Side-chain substitutions in a minibinder designed against the enamine deaminase RidA

The target, RidA from the Terrabacteria group, had this sequence: MNQNIKLLRNSNLADVSYAYASEIAEGSKIYHLAGACPLDRDGKVPENLSIGEQATLCVENIQSVLAQIGATLKDIAYTRVLVATQDRDDLVEAWHAYEAFMGEHDAPSTLHGVTVLGYPNQKVEIEVVVAIK

The starting binder, 83 residues long, had this sequence: MGKSERFKFEFEGREIDAKVEQLRPNVFLGLARENGKIVAAVAYRLEDGELKPVSKSFFPKELKEALERAIVEQRIVEKILAQ

Backbone model:
């Protein structure tokens, strides 16, 4: 159990794969991470990656920042998944790839299709808010 | 790694196309498609030699379970690991 973040369920709402809210414990440090892009060490989005592979790189880049501040994915309080697409299937792929890393920590989240993202070849971006004591 | 395995399975008399992709050594994403659209998705973590489902699906339970069964019965993860 993560005592720093409490995930709110709501039995009056649909049973979905994410919590409807997160409560951040008093005295927590709050980090708004920059939107994670699927960049390699050279600052490029590798070509020929699937949507799921791009989402995976985004999560790994987030994990690197989390490690720097002594946090893990379980300290994520809120997530936004952005996919440059007009195809709902790309949203589904990105979401399930992201969810595979989150495990049982189903933080409140949003999932959006957008027209374009900032880096060449970029199809996925993941923004998170993190809270630790 | 970009290893993956494509396969087919039957659901309610329909042939469904599917693919499992290895996103990382212990993380797998399965997608099932019918008529070009995703109709089911599952994710797994491989922990201590055992596949653990790690996602709740937007999709009907029965089709998700059929995809999961096909992945096991056709030894899809084992085929990926042998590549």
């Amino acid at each position: 159990m993560n005592q720093n973040i409490k995930l709110l369920r709501n039995s009056n709402l649909a049973d979905v794969s994410y919590a409807y809210a997160s409560e951040i414990a008093e005295g927590s440090k709050i980090y708004h991470l920059a939107g994670a892009c699927p960049l390699d060490r050279d600052g490029k989005v590798p070509e020929n990656l699937s949507i799921g592979e791009q989402a995976t790189l985004c999560v790994e880049n987030i994990q690197s920042v989390l490690a720097q501040i002594g946090a893990t994915l379980k300290d994520i309080a809120y997530t936004r998944v952005l996919v440059a697409t007009q195809d709902r299937d790309d949203l589904v792929e990105a979401w399930h790839a992201y969810e595979a890393f989150m495990g049982e920590h189903d933080a409140p989240s949003t999932l959006h299709g957008v027209t374009v993202l900032g880096y060449p070849n970029q199809k996925v971006e993941i923004e998170v808010v993190v809270a630790i004591k | 790694m970009g290893k993956s395995e494509r396969f087919k399975f039957e659901f309610e008399g329909r042939e469904i196309d599917a693919k499992v992709e290895q996103l990382r050594p212990n993380v797998f994403l399965g997608l099932a498609r019918e008529n070009g659209k995703i109709v089911a998705a599952v994710a797994y973590r491989l922990e201590d030699g055992e596949l653990k489902p790690v996602s709740k699906s937007f999709f009907p339970k029965e089709l998700k379970e059929a995809l999961e069964r096909a992945i096991v019965e056709q030894r899809i993860v084992e085929k990926i690991l042998a590549q």

The site centered on two helical stretches of the target, Gly52 to Glu60 and Asp89 to Phe101, where acidic side chains lay among nonpolar and aromatic ones. The binder covered them with three strands and an adjoining loop. All structures and binding effects described here were computed, and none was measured.

The first candidate had alanine in place of binder Arg45, which hydrogen-bonded to the backbone of target Ala100. Carrying this substitution, the binder was probably weaker than the starting design. Ala45 made no lasting contact, presumably being too short and having no side-chain donor. A new backbone hydrogen bond from binder Lys56 to target Glu99 apparently did not compensate.

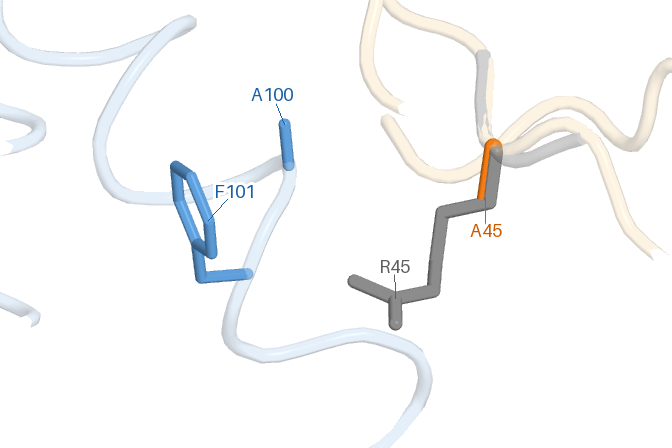
Alanine in place of Arg45 near target Ala100 and Phe101, with the old side chain gray, the new one orange and target residues blue. Only one of the repeated predictions is pictured each time, with dashes for its possible hydrogen bonds; some don't hold up in repeat predictions, and the text doesn't count them.

Valine was tried in place of binder Met1, which only grazed target Glu53. With valine, predicted binding held about steady, and the substitution was not kept. Val1 had no stable contact, suggesting that the terminal side chain contributed little.

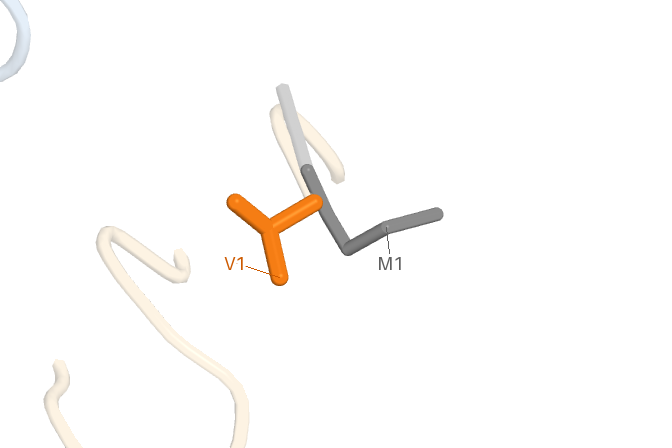
Valine in place of Met1, with no target residue near enough to draw.

Next came serine in place of binder Leu31, which lay against target Glu93. Swapping in serine was expected to leave the binder weaker. Ser31 lost that contact, and binder Glu21 stopped resting against target Glu53. Glutamate has a nonpolar stem beneath its charge, which leucine could probably cover and serine could not.

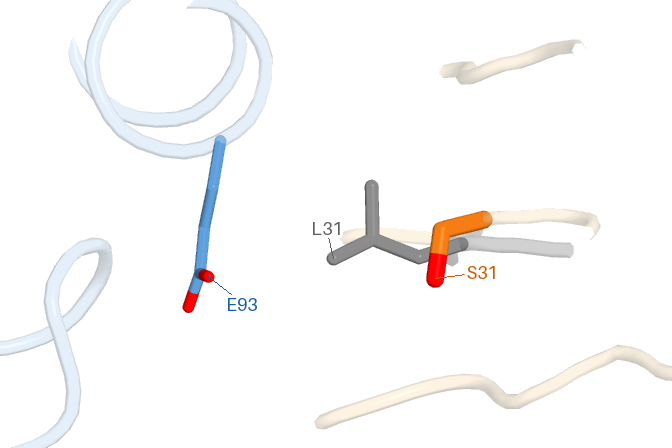
Serine in place of Leu31, beside target Glu93.

Another candidate combined threonine in place of binder Glu21 with alanine in place of Leu31, the neighbor of target Glu93. Glu21 hydrogen-bonded to target Ser50 and touched Glu53, despite lying near the like charges of Glu53 and Glu93. The variant was predicted to bind more weakly than the starting design. It could not be placed confidently on the target. Shortening both side chains may have cost more than removing the charge repaid, but their effects were not separable.

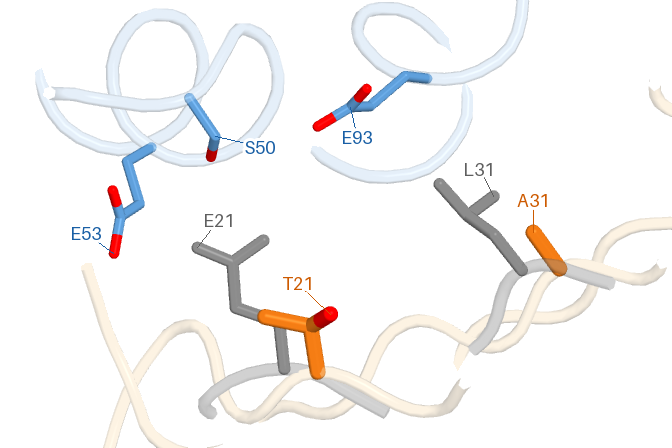
Threonine in place of Glu21 and alanine in place of Leu31, with target Ser50, Glu53 and Glu93.

Serine was then put in place of binder Leu23, which nestled against target Gly52, Glu53 and Ala97. Set against the starting design, this variant was a far weaker binder in the prediction. No reliable arrangement of the complex emerged. Glycine and alanine leave room on a helix surface, and a large nonpolar side chain was probably needed to fill it.

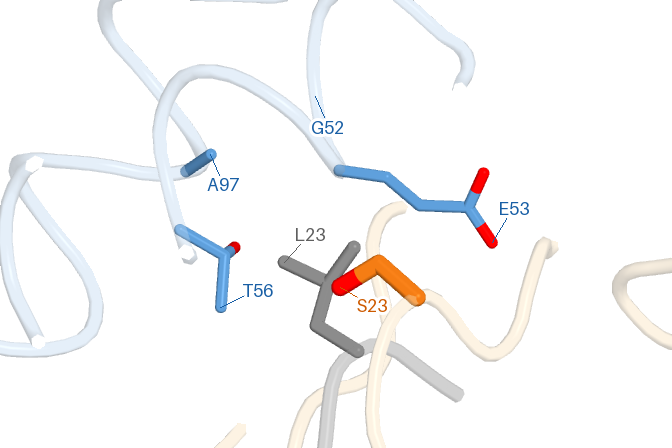
Serine in place of Leu23, with target Gly52, Glu53, Thr56 and Ala97.

The next substitution was leucine in place of binder Ser57, a loop residue in faint contact with target His96. On this prediction, leucine made binding weaker. Leu57 merely brushed target Ser17, while binder Lys56 gained a backbone hydrogen bond to target Glu99. These contacts did not explain the loss.

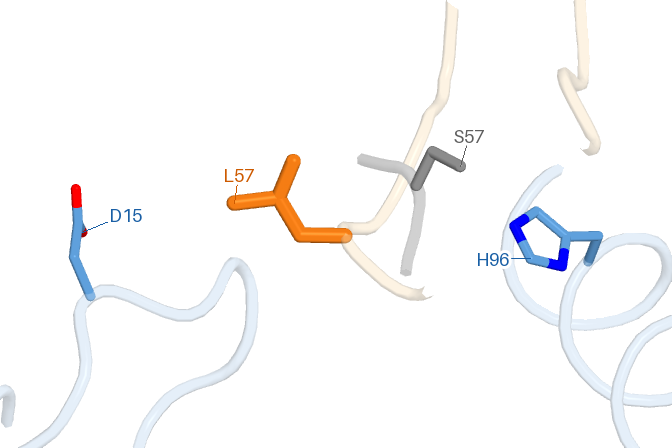
Leucine in place of Ser57, with target Asp15 and His96.

Proline was tried in place of binder Leu29, a strand residue resting on target His96. Carrying proline, the binder was probably weaker than the starting design. Its position on the target was uncertain. Proline lacks the backbone amide hydrogen used in strand pairing, so it may have disturbed the sheet as well as removing the leucine contact.

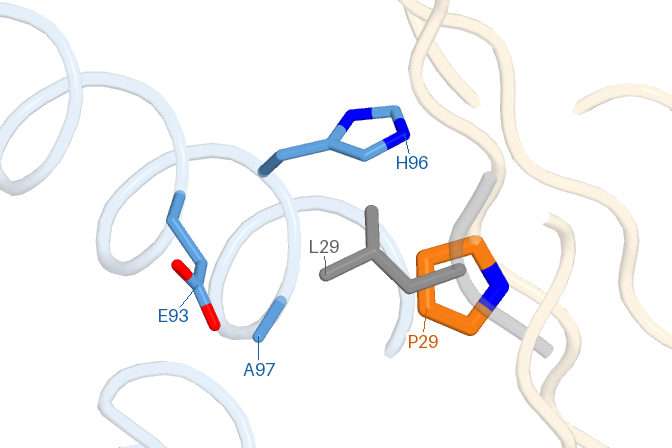
Proline in place of Leu29, with target Glu93, His96 and Ala97.

Glutamine was put in place of binder Phe58, whose ring lay against target Val92, Trp95 and His96. With glutamine, predicted binding improved, and this candidate became the best design so far. Gln58 gave up those contacts and lightly touched the target loop at Asp15, Val16 and Ser17. A flexible amide may have suited this edge better than a bulky ring, although such light contacts did not fully account for the gain.

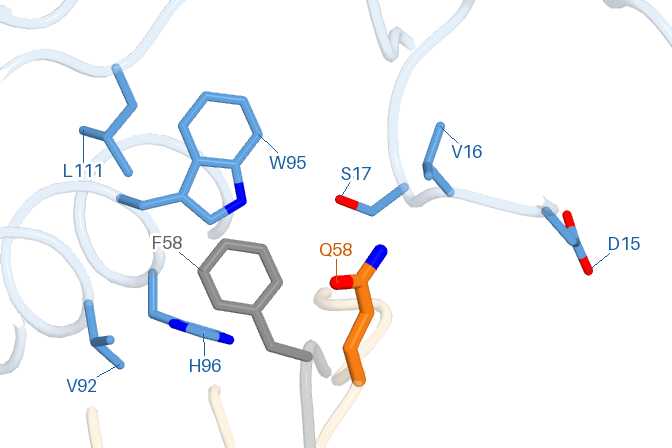
Glutamine in place of Phe58, with target Asp15, Val16, Ser17, Val92, Trp95 and His96.

The next candidate had lysine in place of binder Arg24 and isoleucine in place of Gly36. Arg24 formed a salt bridge with target Glu60 and lay along Thr56 and Phe101, while Gly36 skimmed target Asp89. Swapping in the pair was expected to leave the binder far weaker than the best design so far. Lys24 still touched Thr56 and Phe101 but lost the salt bridge, and Ile36 remained marginal. Arginine's longer reach may have mattered, though isoleucine could also have strained a loop built around glycine.

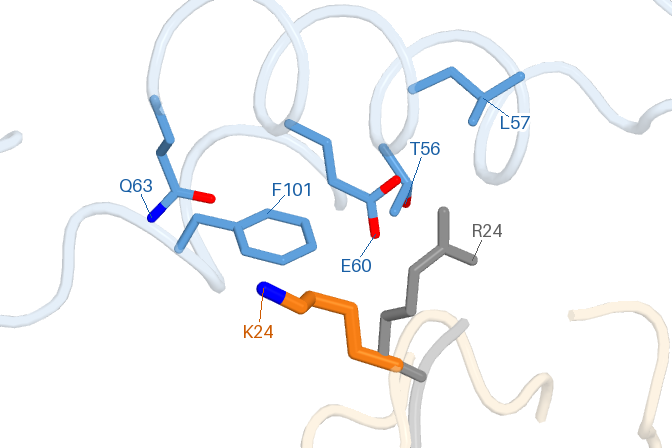
Lysine in place of Arg24, with target Thr56, Glu60 and Phe101.

Arginine in place of binder Lys37 was paired with alanine in place of Val54. Lys37 scarcely reached target Asp89, and Val54 sat against target Ala100. The variant was predicted to bind more strongly than the best design so far, and both substitutions were carried forward. Arg37 formed salt bridges with target Asp87 and Asp89, while Ala54 kept the Ala100 contact. Arginine's broad charged group plausibly suited the paired carboxylates, but neither substitution was tested alone.

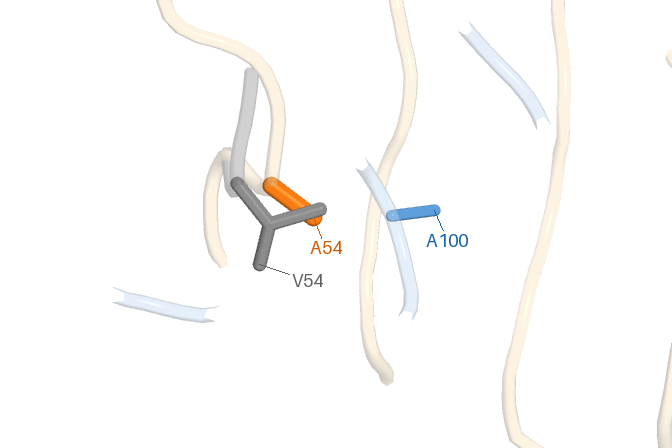
Alanine in place of Val54, beside target Ala100.

Valine in place of binder Leu31 was then combined with asparagine in place of Ser55. Leu31 covered target Glu93, and Ser55 lightly touched target His96 and Glu99. Set against the best design so far, the variant was a weaker binder in the model. Asn55 settled against Glu99, but Val31 lost Glu93. This agreed with the earlier shortenings at position 31, although asparagine may have shared the cost.

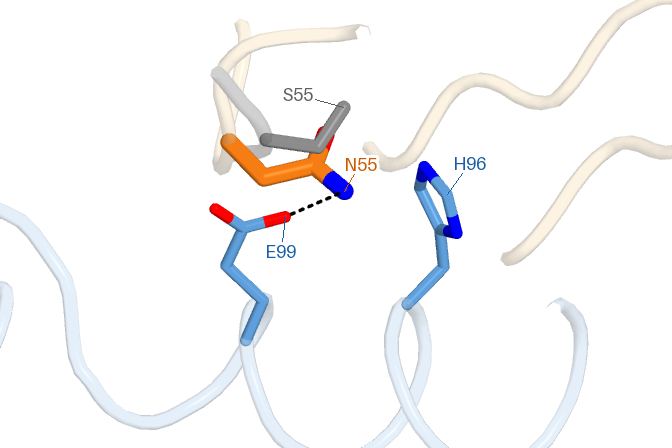
Asparagine in place of Ser55, with target His96 and Glu99.

Glutamate was tried in place of binder Gln22, which had no persistent target contact. On this prediction, glutamate made binding weaker. Glu22 also made no contact, but binder Leu23 traded target Glu53 for Phe101, and binder Val27 gained target Ala100. Extra negative charge near an acidic surface was a possible cause, though the contacts did not establish it.

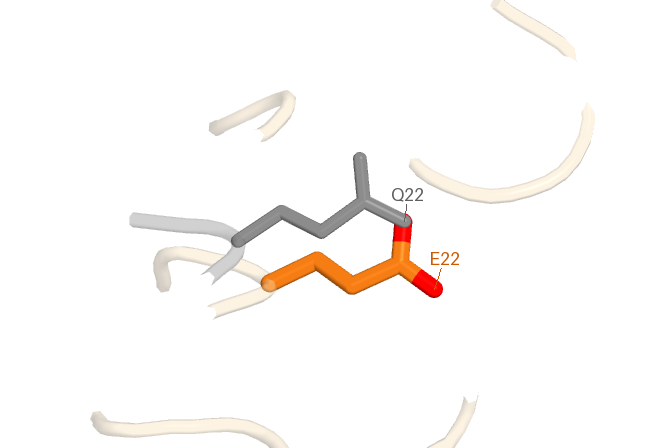
Glutamate in place of Gln22, with no target residue near enough to draw.

Another candidate had arginine in place of binder Gly2 and leucine in place of Arg24. The Gly2 backbone hydrogen-bonded to target Glu53, and Arg24 touched target Thr56 and paired with Glu60. Carrying both substitutions, the binder was probably far weaker than the best design so far. Arg2 formed a salt bridge with Glu53, hydrogen-bonded to the target's Asn48 backbone and touched Leu49. Leu24 met Thr56 and Phe101 but lost Glu60, and binder Val27 lost Phe101. Both Arg24 replacements thus broke the same salt bridge, a likely common cause, although neither was isolated.

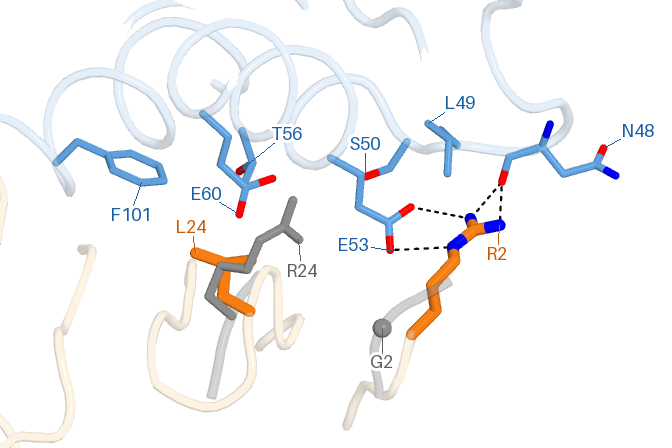
Leucine in place of Arg24 and arginine in place of Gly2, with target Asn48, Leu49, Glu53, Thr56, Glu60 and Phe101.

Leucine in place of binder Ser57 was revisited in the current design, where the serine hydrogen-bonded to target Trp95 and Glu99 and touched His96. With leucine, predicted binding weakened. Leu57 kept only the His96 contact. The lost hydrogen bonds may have contributed, but leucine had also been unfavorable without them, suggesting that this loop position tolerated its bulk poorly.

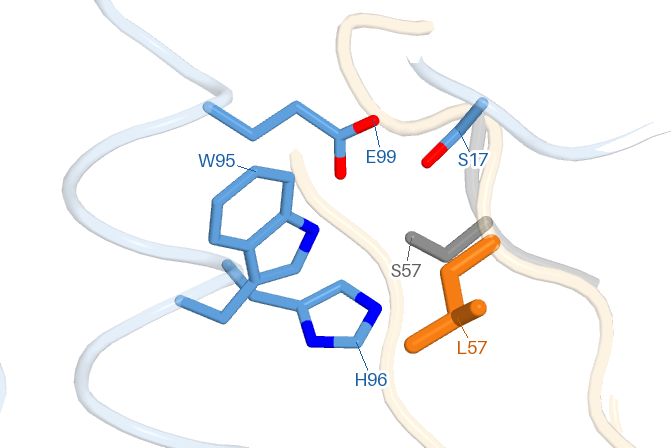
Leucine in place of Ser57, with target Ser17, Trp95, His96 and Glu99.

Alanine was put in place of binder Gly30, a strand residue with no regular target contact. Swapping in alanine was expected to leave the binder stronger, and this became the best design so far. Ala30 did not engage the target either, but binder Ser55 came to rest against target His96. The benefit was probably indirect, since alanine restricts the backbone more than glycine and may have steadied the sheet.

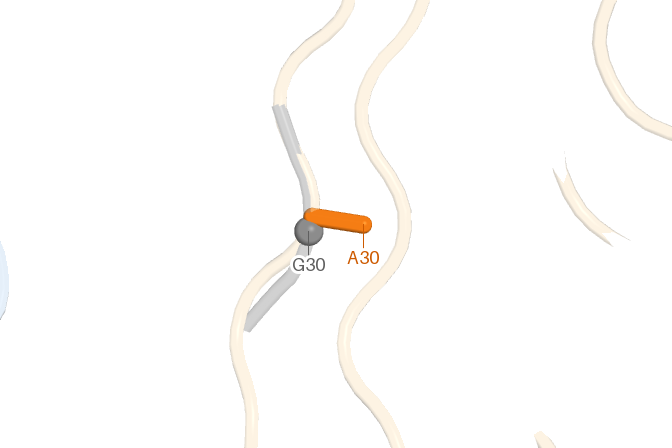
Alanine in place of Gly30, with no target residue near enough to draw.

Glutamate in place of binder Gln22 was next paired with alanine in place of Gly36. Gln22 lay clear of the target, and Gly36 grazed target Asp89. The variant was predicted to bind about on par with the best design so far and was not kept. Contacts at both positions were unchanged, while binder Arg24 regained target Phe101. Either Ala36 offset the earlier cost of glutamate or that cost depended on the surrounding design.

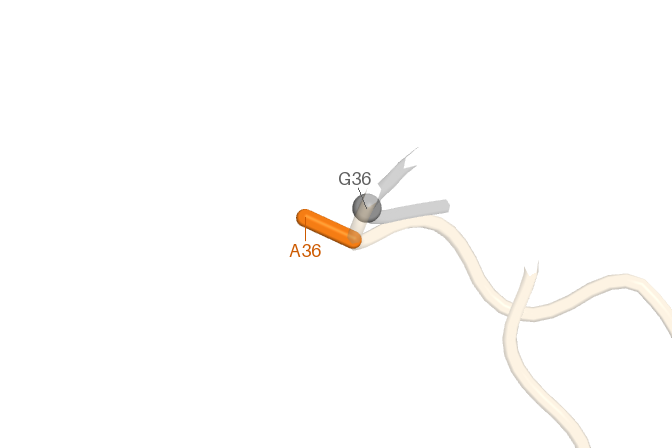
Alanine in place of Gly36, with no target residue near enough to draw.

Lysine was tried in place of binder Leu23, still seated against target Gly52, Glu53 and Ala97. Set against the best design so far, the variant was a far weaker binder in the prediction. As with serine, the complex could not be modelled with confidence. The position appeared to need nonpolar bulk, and even a long side chain opposite in charge to Glu53 was no substitute.

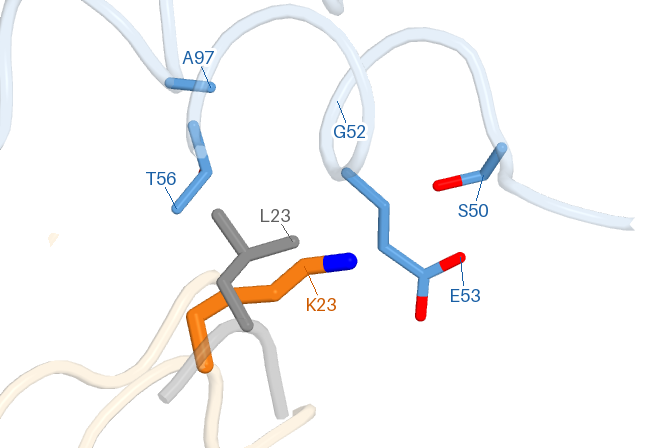
Lysine in place of Leu23, with target Ser50, Gly52, Glu53, Thr56 and Ala97.

Histidine was put in place of binder Met1, which now lay against target Asn48. On this prediction, histidine made binding essentially no different, and it was not kept. His1 only brushed target Leu49 and Glu53. Like valine, it suggested that the terminal side chain mattered little.

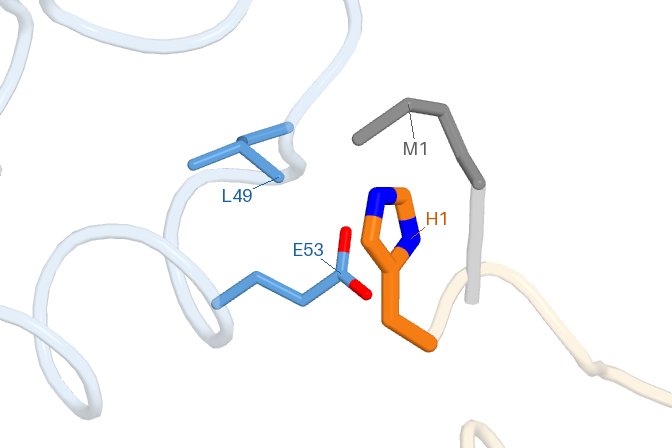
Histidine in place of Met1, with the old binder overlaid on the new pose, near target Leu49 and Glu53.

The best design overall carried Ala30, Arg37, Ala54 and Gln58. It was predicted to bind far more strongly than the starting design, through a confidently modelled interface. Its sequence was: MGKSERFKFEFEGREIDAKVEQLRPNVFLALARENGRIVAAVAYRLEDGELKPASKSQFPKELKEALERAIVEQRIVEKILAQ

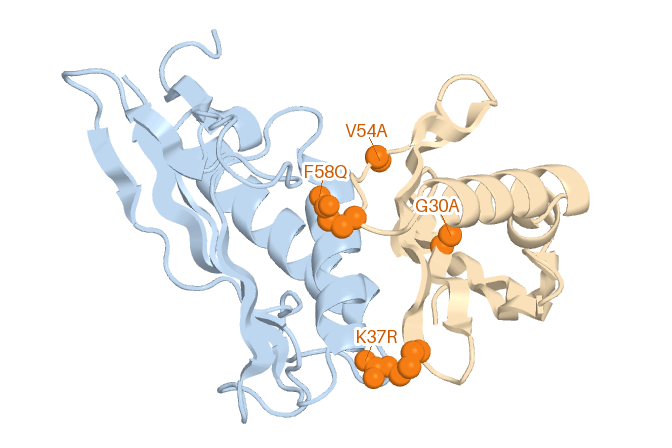
The whole final complex, with the target pale blue, the binder pale orange and the side chains that differ from the start as orange spheres.

The predictions favored nonpolar bulk on the target's helices: binder Leu23 over Gly52, Glu53 and Ala97, and Leu31 over Glu93. They favored arginines around these, with Arg45 reaching the target's Ala100 backbone and, on evidence from paired substitutions, Arg24 meeting Glu60 and Arg37 meeting Asp89. The binder loop did best with small or polar residues, including Ala54, Ser57 and Gln58, the last of which finally hydrogen-bonded to the target's Asp15 backbone. Alanine was preferred to glycine at strand position 30, while position 1 was tolerant. The predictions argued against polar or charged residues at 23, shorter side chains at 31 and 45, proline at 29, leucine at 57 and, less certainly, any replacement of Arg24.